# Substitutions in a minibinder against eIF5A

The target was eukaryotic translation initiation factor 5A (eIF5A).

Target sequence: MSDEEHQFESKADAGASKTFPQQAGTIRKNGYIVIKNRPCKVVEVSTSKTGKHGHAKCNFVGIDIFNGKKLEDIVPSSHNSDVPHVTRTDYQLLDITEDGFVSLLTDNGDTKDDLRLPTDDALLKQLKDGFAEGKDLIVSVQCAMGEEQICGLKDIGPK

Starting binder sequence: SLEEIEEIFNIVYRAFRRENLELRRRKAAGEDPNAEERIRRLFEIFRAYVRALLALAEALEQQ

Folding the sequences together gives this model.
Amino acid sequence: MSDEEHQFESKADAGASKTFPQQAGTIRKNGYIVIKNRPCKVVEVSTSKTGKHGHAKCNFVGIDIFNGKKLEDIVPSSHNSDVPHVTRTDYQLLDITEDGFVSLLTDNGDTKDDLRLPTDDALLKQLKDGFAEGKDLIVSVQCAMGEEQICGLKDIGPK
Amino acid sequence: SLEEIEEIFNIVYRAFRRENLELRRRKAAGEDPNAEERIRRLFEIFRAYVRALLALAEALEQQ
């Protein structure tokens, strides 16, 4: 029995399939959770019950992995929460343009040109200085829920 | 070998970075009115080399 649900899997991969359901009671500190449609890293989990007959509820404190804002959510322990697929991809740095974008080399030999310089001052300085000095730099890009950001930098040096 | 291909890539990449930085320096100094076009051509050449190296690496893995 083949149905249309299997064919929709590729359509869902475009954005909505970047998350999966997981029972809230199983989500732990240092895991990930979607709060208010944002991918968050869980920094605290606490459990509470409302009254003697109340069901357990999880109180999540998360940090948005892109903008760093603290978000909280309370979810019944037995319910599913959305969990983002969070990936990191390393790219060789090719260029920094005057407009504040970077050019990165992809695994298939294409260039990725759509990312802005990071907003973190230390990372920005390290990237700009390393590029101007001609260092061989690897740029780490974190991706979740259709959003990407430069999150790290590594100097691989001449050896 | 794949190790040799990686070394060739590193040589090509460093040559690309050196030339790109020089072209950007000349552009900032106003010394080359065609610097943007030369940078564009440099990227085209670099991508062609990288694609060739990737194809060679894939061929070696199939052997």
């Amino acid at each position: 029995m083949s149905d249309e649900e299997h064919q929709f899997e590729s359509k869902a991969d475009a954005g909505a399939s970047k998350t999966f359901p997981q029972q809230a009671g199983t989500i732990r500190k240092n895991g990930y959770i979607v709060i208010k449609n944002r991918p968050c890293k869980v920094v605290e989990v606490s459990t509470s019950k409302t009254g003697k007959h109340g069901h357990a509820k999880c109180n999540f404190v998360g940090i948005d992995i892109f903008n760093g804002k603290k978000l909280e959510d309370i979810v019944p322990s037995s319910h599913n929460s959305d969990v983002p697929h969070v990936t990191r991809t390393d790219y060789q740095l090719l260029d920094i343009t005057e407009d504040g974008f970077v050019s990165l080399l992809t695994d298939n030999g294409d260039t990725k040109d759509d990312l802005r310089l990071p907003t973190d001052d230390a990372l920005l300085k390290q990237l700009k200085d390393g590029f101007a000095e001609g260092k061989d730099l690897i740029v780490s890009v974190q991706c979740a829920m259709g959003e990407e950001q430069i999150c790290g930098l590594k100097d691989i040096g001449p050896k | 070998s794949l190790e040799e291909i990686e070394e060739i890539f590193n040589i090509v990449y460093r040559a690309f970075r050196r030339e790109n930085l020089e072209l950007r320096r000349r552009k900032a100094a106003g010394e080359d009115p065609n610097a943007e076009e030369r940078i564009r051509r440099l990227f085209e050449i670099f991508r062609a080399y990288v694609r060739a190296l990737l194809a060679l690496a894939e061929a070696l893995e199939q052997q």

All structures and binding effects here were computed rather than measured, and may be mistaken.

## 1. L21I+R24H

In the starting design, the first baseline, Leu21 on helix 1 rested against target Phe131, and binder Arg24 formed a salt bridge with target Asp95. The pair of substitutions was predicted to diminish binding and was dropped. The variant could not be placed reliably on the target. Losing the charge pair or reshaping the hydrophobic contact could have been responsible.

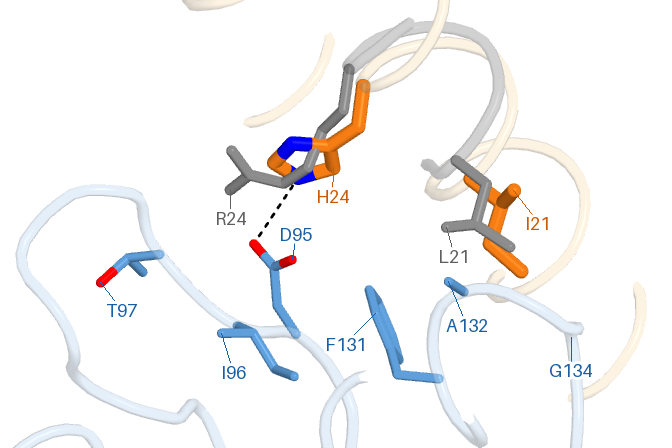
L21I and R24H near target Asp95, Thr97 and Phe131, with old side chains gray, new ones orange and target residues blue. Dashes in these pictures mark polar contacts in a single prediction; the text counts only contacts that most of the models share.

## 2. Y13E+R24I

Binder Tyr13 lay against target Gln92, Leu94 and Asp136 and hydrogen-bonded to the Leu93 backbone, while binder Arg24 paired with target Asp95. Predicted binding diminished sharply, and the baseline stayed. No dependable bound structure emerged. Glutamate would put a negative charge near target Asp136 and isoleucine cannot form a salt bridge, so either may have hurt.

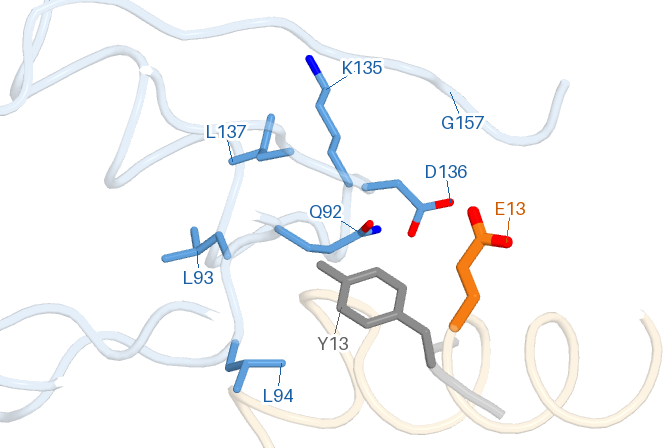
Y13E, laid onto the baseline's pose, near target Gln92, Leu93, Leu94 and Asp136.

## 3. F43Y+R51K

On the binder's helix 2, Phe43 touched target Leu94, Asp95 and Ser103, while Arg51 only grazed target Asn108, Gly109 and Asp110. This variant was predicted to boost binding and became the baseline. Tyr43 hydrogen-bonded to target Ser103 and contacted Thr111, and binder Lys51 lay against target Gly109 and formed a salt bridge with Asp110. The added polar contacts may have helped, but neither substitution could be credited alone.

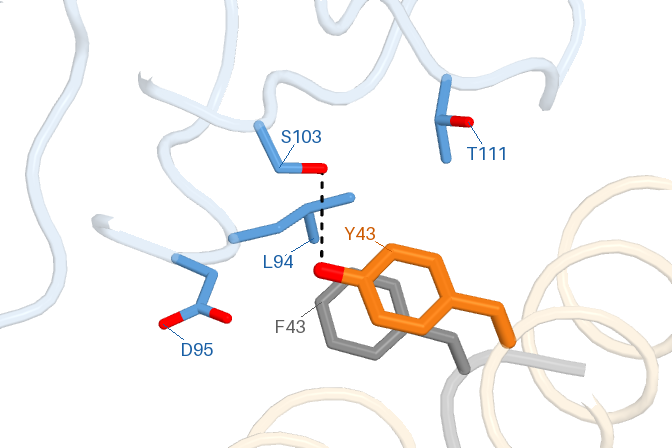
F43Y beside target Leu94, Asp95, Ser103 and Thr111.

## 4. R24A+R47N

Binder Arg24 paired with target Asp95, and binder Arg47 touched target Asp110 and hydrogen-bonded to Thr111. Replacing both was predicted to diminish binding greatly, so both arginines stayed. The variant's position on the target was uncertain. Two short, neutral side chains probably could not replace long, positive ones reaching toward acidic residues.

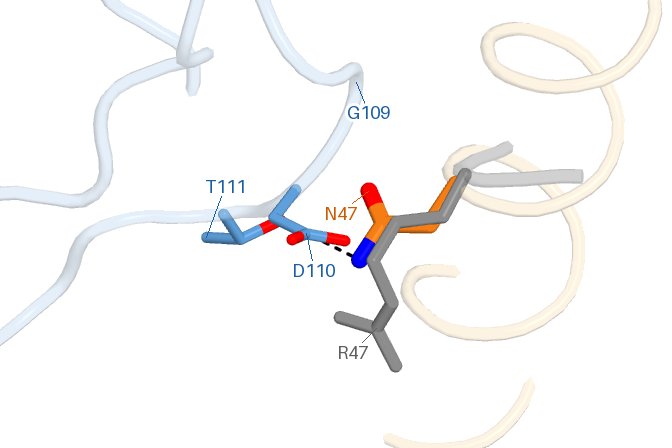
R47N near target Gly109, Asp110 and Thr111.

## 5. N20V

Asn20, on the binder's helix 1, hydrogen-bonded to target Asp95. Valine was predicted to boost binding and was carried forward. It sat against Asp95 without the hydrogen bond, and binder Tyr43 now bonded to that residue. Binder Arg17 and Arg24 also gained contacts with target Leu94 and Thr97, respectively. A compact nonpolar side chain may have let its neighbors settle more closely.

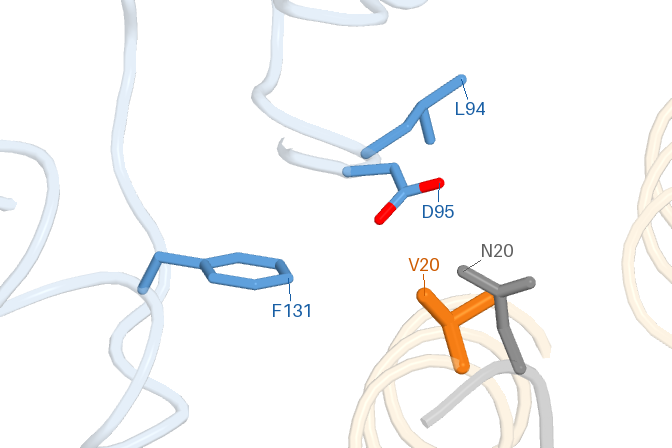
N20V with target Leu94, Asp95 and Phe131.

## 6. N34E+Y49K

Neither Asn34, in the binder's loop, nor Tyr49, on helix 2, had a lasting contact with the target. Together the substitutions boosted predicted binding, and both entered the baseline. The new residues made no consistent contact either, and binder Val50 lost its contact with target Gly109. The contacts did not explain the gain.

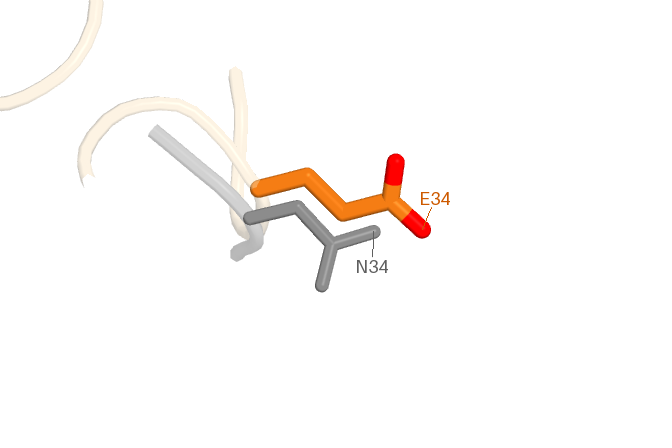
N34E, with no target residue close enough to draw.

## 7. R18E+Y43F

Binder Arg18 had no regular partner on the target, whereas Tyr43 hydrogen-bonded to target Asp95 and Ser103 and touched Thr111. Predicted binding was essentially unchanged, and the baseline was kept. Glu18 also lacked a partner, while Phe43 lay against target Leu94, Asp95, Ser103 and Thr111. Ring packing may have made up for the missing hydrogen bonds.

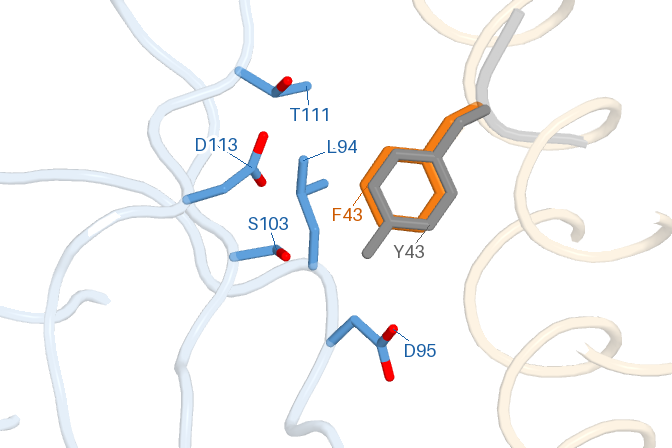
Y43F among target Leu94, Asp95, Ser103 and Thr111.

## 8. F16E

Phe16, on the binder's helix 1, rested on target Leu94. This single substitution was predicted to diminish binding severely and was discarded. Glu16 made no lasting contact, and hydrogen bonds from binder Arg17 to target Phe131 and from binder Tyr43 to target Ser103 disappeared. A carboxylate is a poor cover for leucine, and losing the ring probably loosened the surrounding interface.

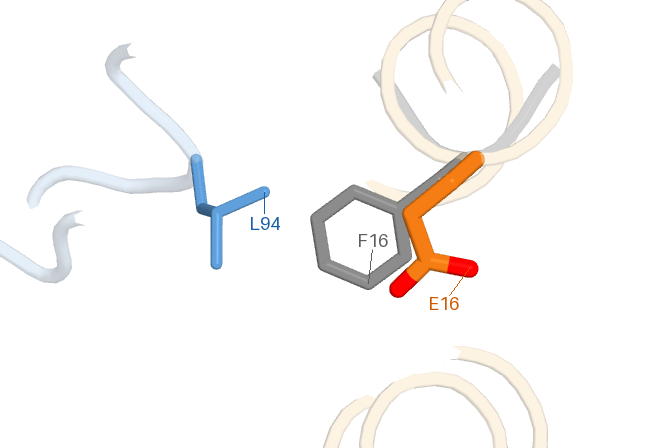
F16E next to target Leu94.

## 9. Y43F

This variant removed only the hydroxyl of binder Tyr43, which hydrogen-bonded to target Asp95 and Ser103. It made little difference to predicted binding, and tyrosine stayed. Phe43 again added contact with target Leu94, while binder Arg24 lost a salt bridge to target Glu98. Both that bridge and the hydroxyl appeared dispensable in this baseline.

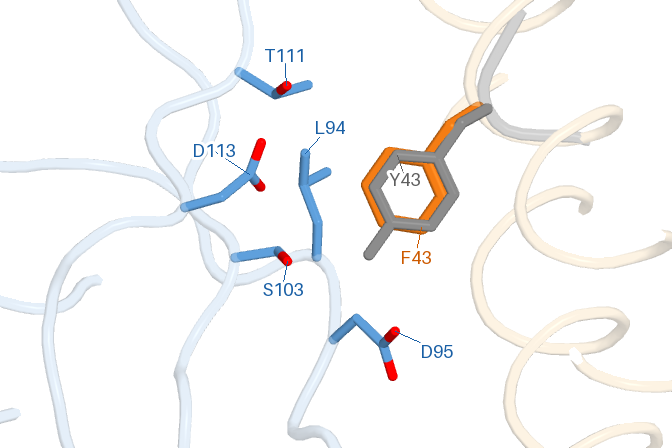
Y43F with target Leu94, Asp95, Ser103, Thr111 and Asp113.

## 10. N10Q+Y43F

Binder Asn10 just brushed target Lys159, and binder Tyr43 held its hydrogen bonds to target Asp95 and Ser103. The variant was predicted to bind about as well as the baseline and was not adopted. Gln10 only skimmed target Gln92 and Asp136, and Phe43 packed as before. Position 10 seemed too peripheral to matter much.

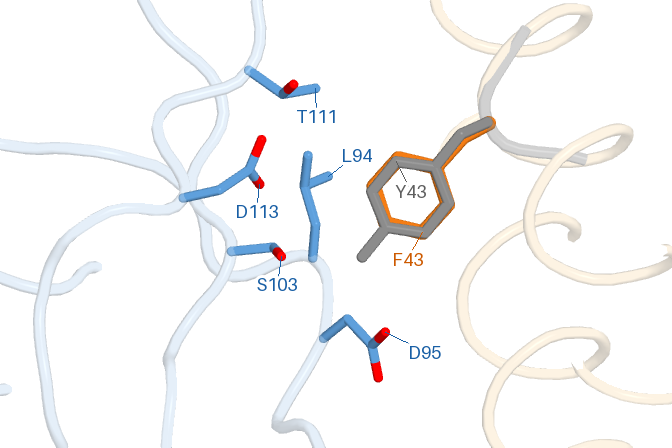
Y43F facing target Leu94, Asp95, Ser103 and Thr111.

## 11. N10E+R17K

Binder Asn10 lay at the fringe, by target Lys159. Binder Arg17 contacted target Leu93, Leu94 and Phe131 and hydrogen-bonded to the backbones of Phe131 and Lys135. Modelled binding held roughly level, leaving the baseline in place. Lys17 kept the Lys135 bond and formed a salt bridge with target Asp136, which binder Glu10 also approached. The new attraction may have offset that repulsion and the lost contacts.

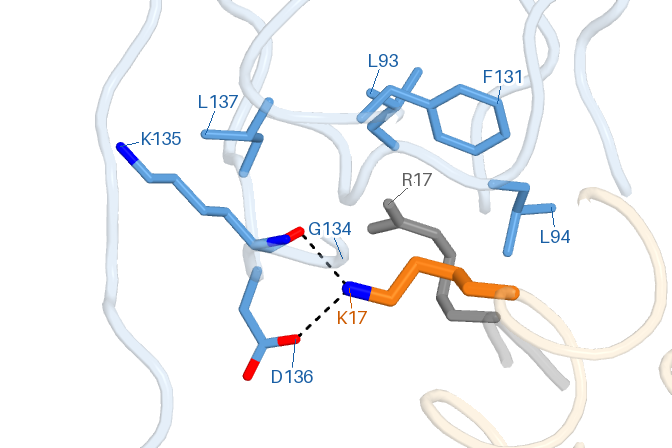
R17K near target Leu93, Leu94, Phe131, Lys135 and Asp136.

## 12. R40E

Arg40, on the binder's helix 2, made no sustained contact with the target. Reversing its charge had no clear effect on predicted binding, and arginine was retained. Glu40 did not engage the target either, which probably explained the tolerance.

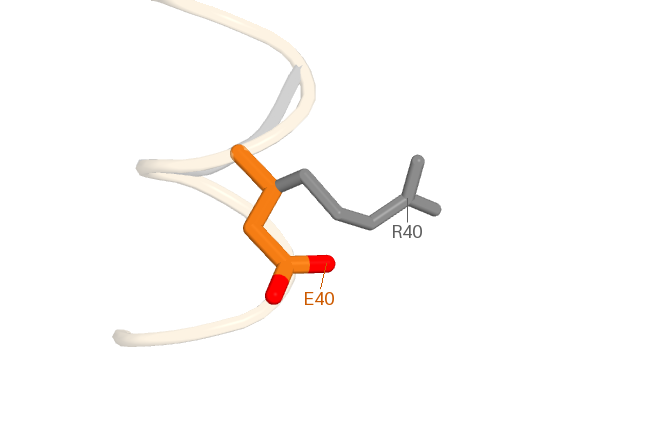
R40E, with no target residue near enough to show.

## 13. V20L

Binder Val20 sat against target Asp95. Leucine was predicted to diminish binding by a wide margin, so valine remained. Leu20 still touched Asp95, but binder Leu21 lost target Ala132, and binder Arg24 lost target Thr97 and Glu98. Being bulkier than valine or asparagine, leucine may have propped this end of helix 1 away from the target.

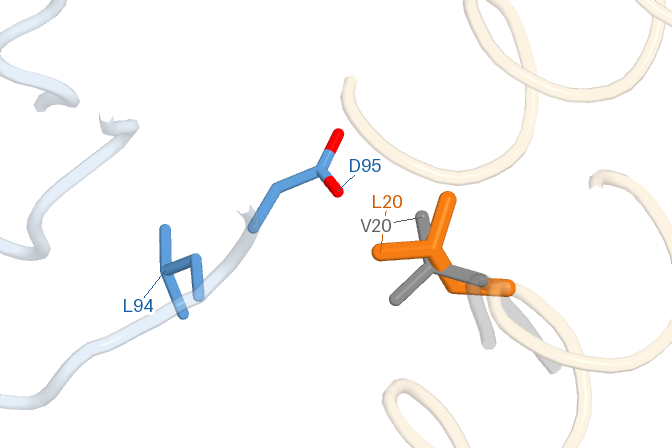
V20L beside target Leu94 and Asp95.

## 14. R14D+Y43H

Binder Arg14 formed a salt bridge with target Asp136, and binder Tyr43 engaged target Asp95, Ser103 and Thr111. The computed binding was about the same, and neither substitution was kept. Asp14 had no stable contact, His43 retained the hydrogen bond to Asp95, and binder Arg24 gained one to the backbone of target Ile96. The Arg14 bridge appeared either minor or compensated for.

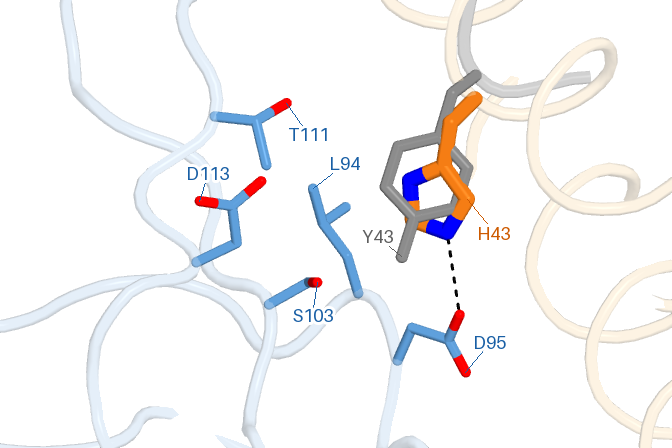
Y43H near target Leu94, Asp95, Ser103 and Thr111.

## 15. K27R+F46K

Binder Lys27 formed a salt bridge with target Glu98, and binder Phe46 covered target Leu94 and Leu105. Binding was predicted to diminish steeply, and the variant was set aside. It had no trustworthy bound arrangement. K27R preserved the charge, so placing lysine against two leucines was the likelier cause, though it was not tested alone.

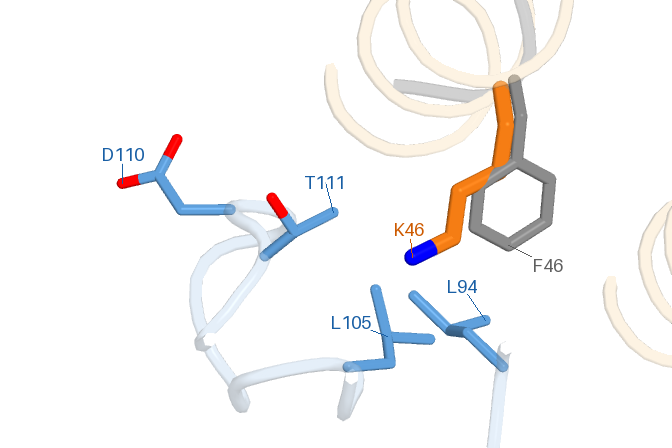
F46K, laid onto the baseline's pose, near target Leu94, Leu105, Asp110 and Thr111.

## 16. Y13W+K51M

Binder Tyr13 fitted among target Gln92, Leu94 and Asp136 and bonded to the Leu93 backbone, while binder Lys51 touched target Gly109 and paired with Asp110. These substitutions greatly diminished predicted binding and were rejected. The complex could not be modelled with confidence. Tryptophan is larger than tyrosine and lacks its hydroxyl, and methionine is uncharged, so either could have contributed.

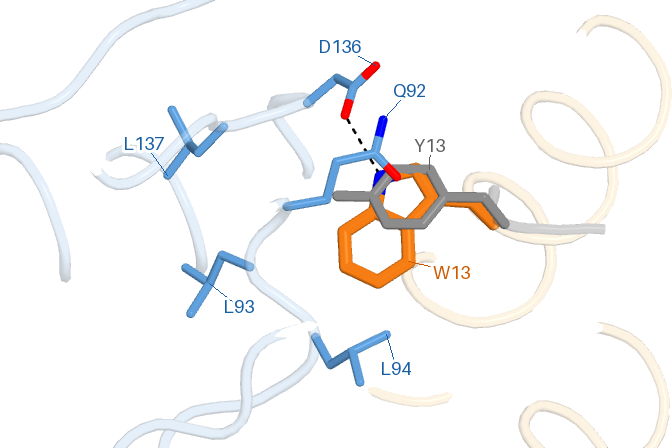
Y13W among target Gln92, Leu93, Leu94 and Asp136.

## 17. R17S

Binder Arg17 lay along target Leu93, Leu94 and Phe131, bonding to the Phe131 and Lys135 backbones. Serine was predicted to diminish binding strongly, and the baseline stood. Ser17 had no persistent contact with the target. Since lysine was tolerated in variant 11, this position probably needed length, a positive charge or both.

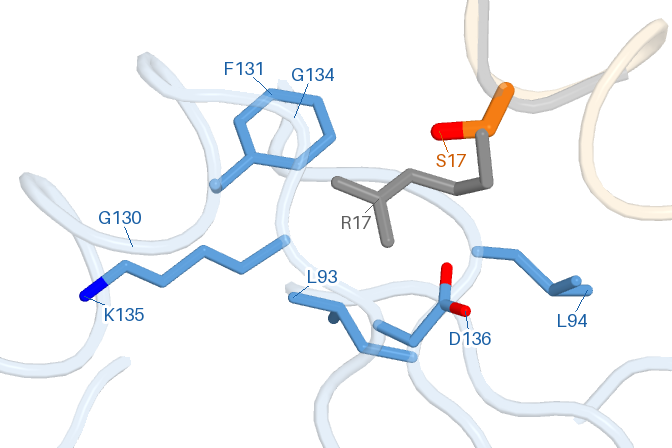
R17S near target Leu93, Leu94, Phe131 and Lys135.

## Final design and what the target wants

The best design was variant 6, carrying N20V+N34E+F43Y+Y49K+R51K. Together these substitutions were predicted to boost binding greatly over the start, and the interface was modelled with confidence.

Final binder sequence: SLEEIEEIFNIVYRAFRREVLELRRRKAAGEDPEAEERIRRLYEIFRAKVKALLALAEALEQQ

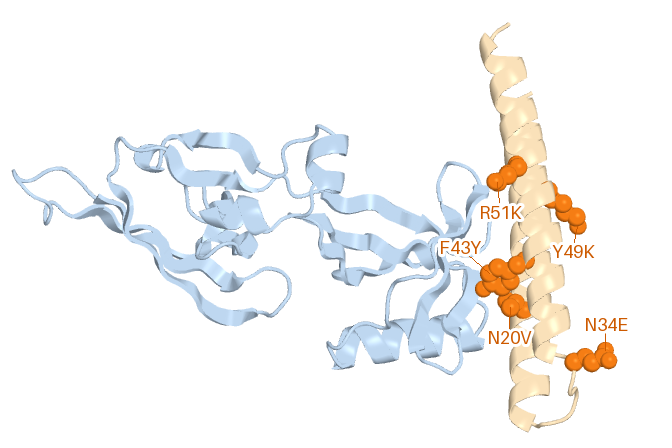
The final complex, with the target pale blue, the binder pale orange and side chains that differ from the start as orange spheres.

The predictions favored an aromatic core over target Leu94 and Leu105, formed by binder Phe9, Tyr13, Phe16 and Phe46, although only Phe16 was tested alone. Beside it, they favored a long, positive side chain at binder position 17, reaching the target backbone at Lys135, and a compact valine at 20. Position 43 accepted tyrosine, phenylalanine or, alongside R14D, histidine.

Around this core, the preferred design met the target's acidic stretches with positive residues: binder Arg24 and Lys27 near target Asp95 and Glu98, and binder Arg47 and Lys51 near target Asp110 and Thr111. Evidence for these came only from paired substitutions. Binder positions 10, 14, 18 and 40 tolerated acidic residues in the variants tried.

The predictions argued against putting charge in the aromatic core, shortening residue 17 to serine or enlarging residue 20 to leucine. Every variant that replaced Tyr13 or Arg24 also fared worse, though each carried a second substitution.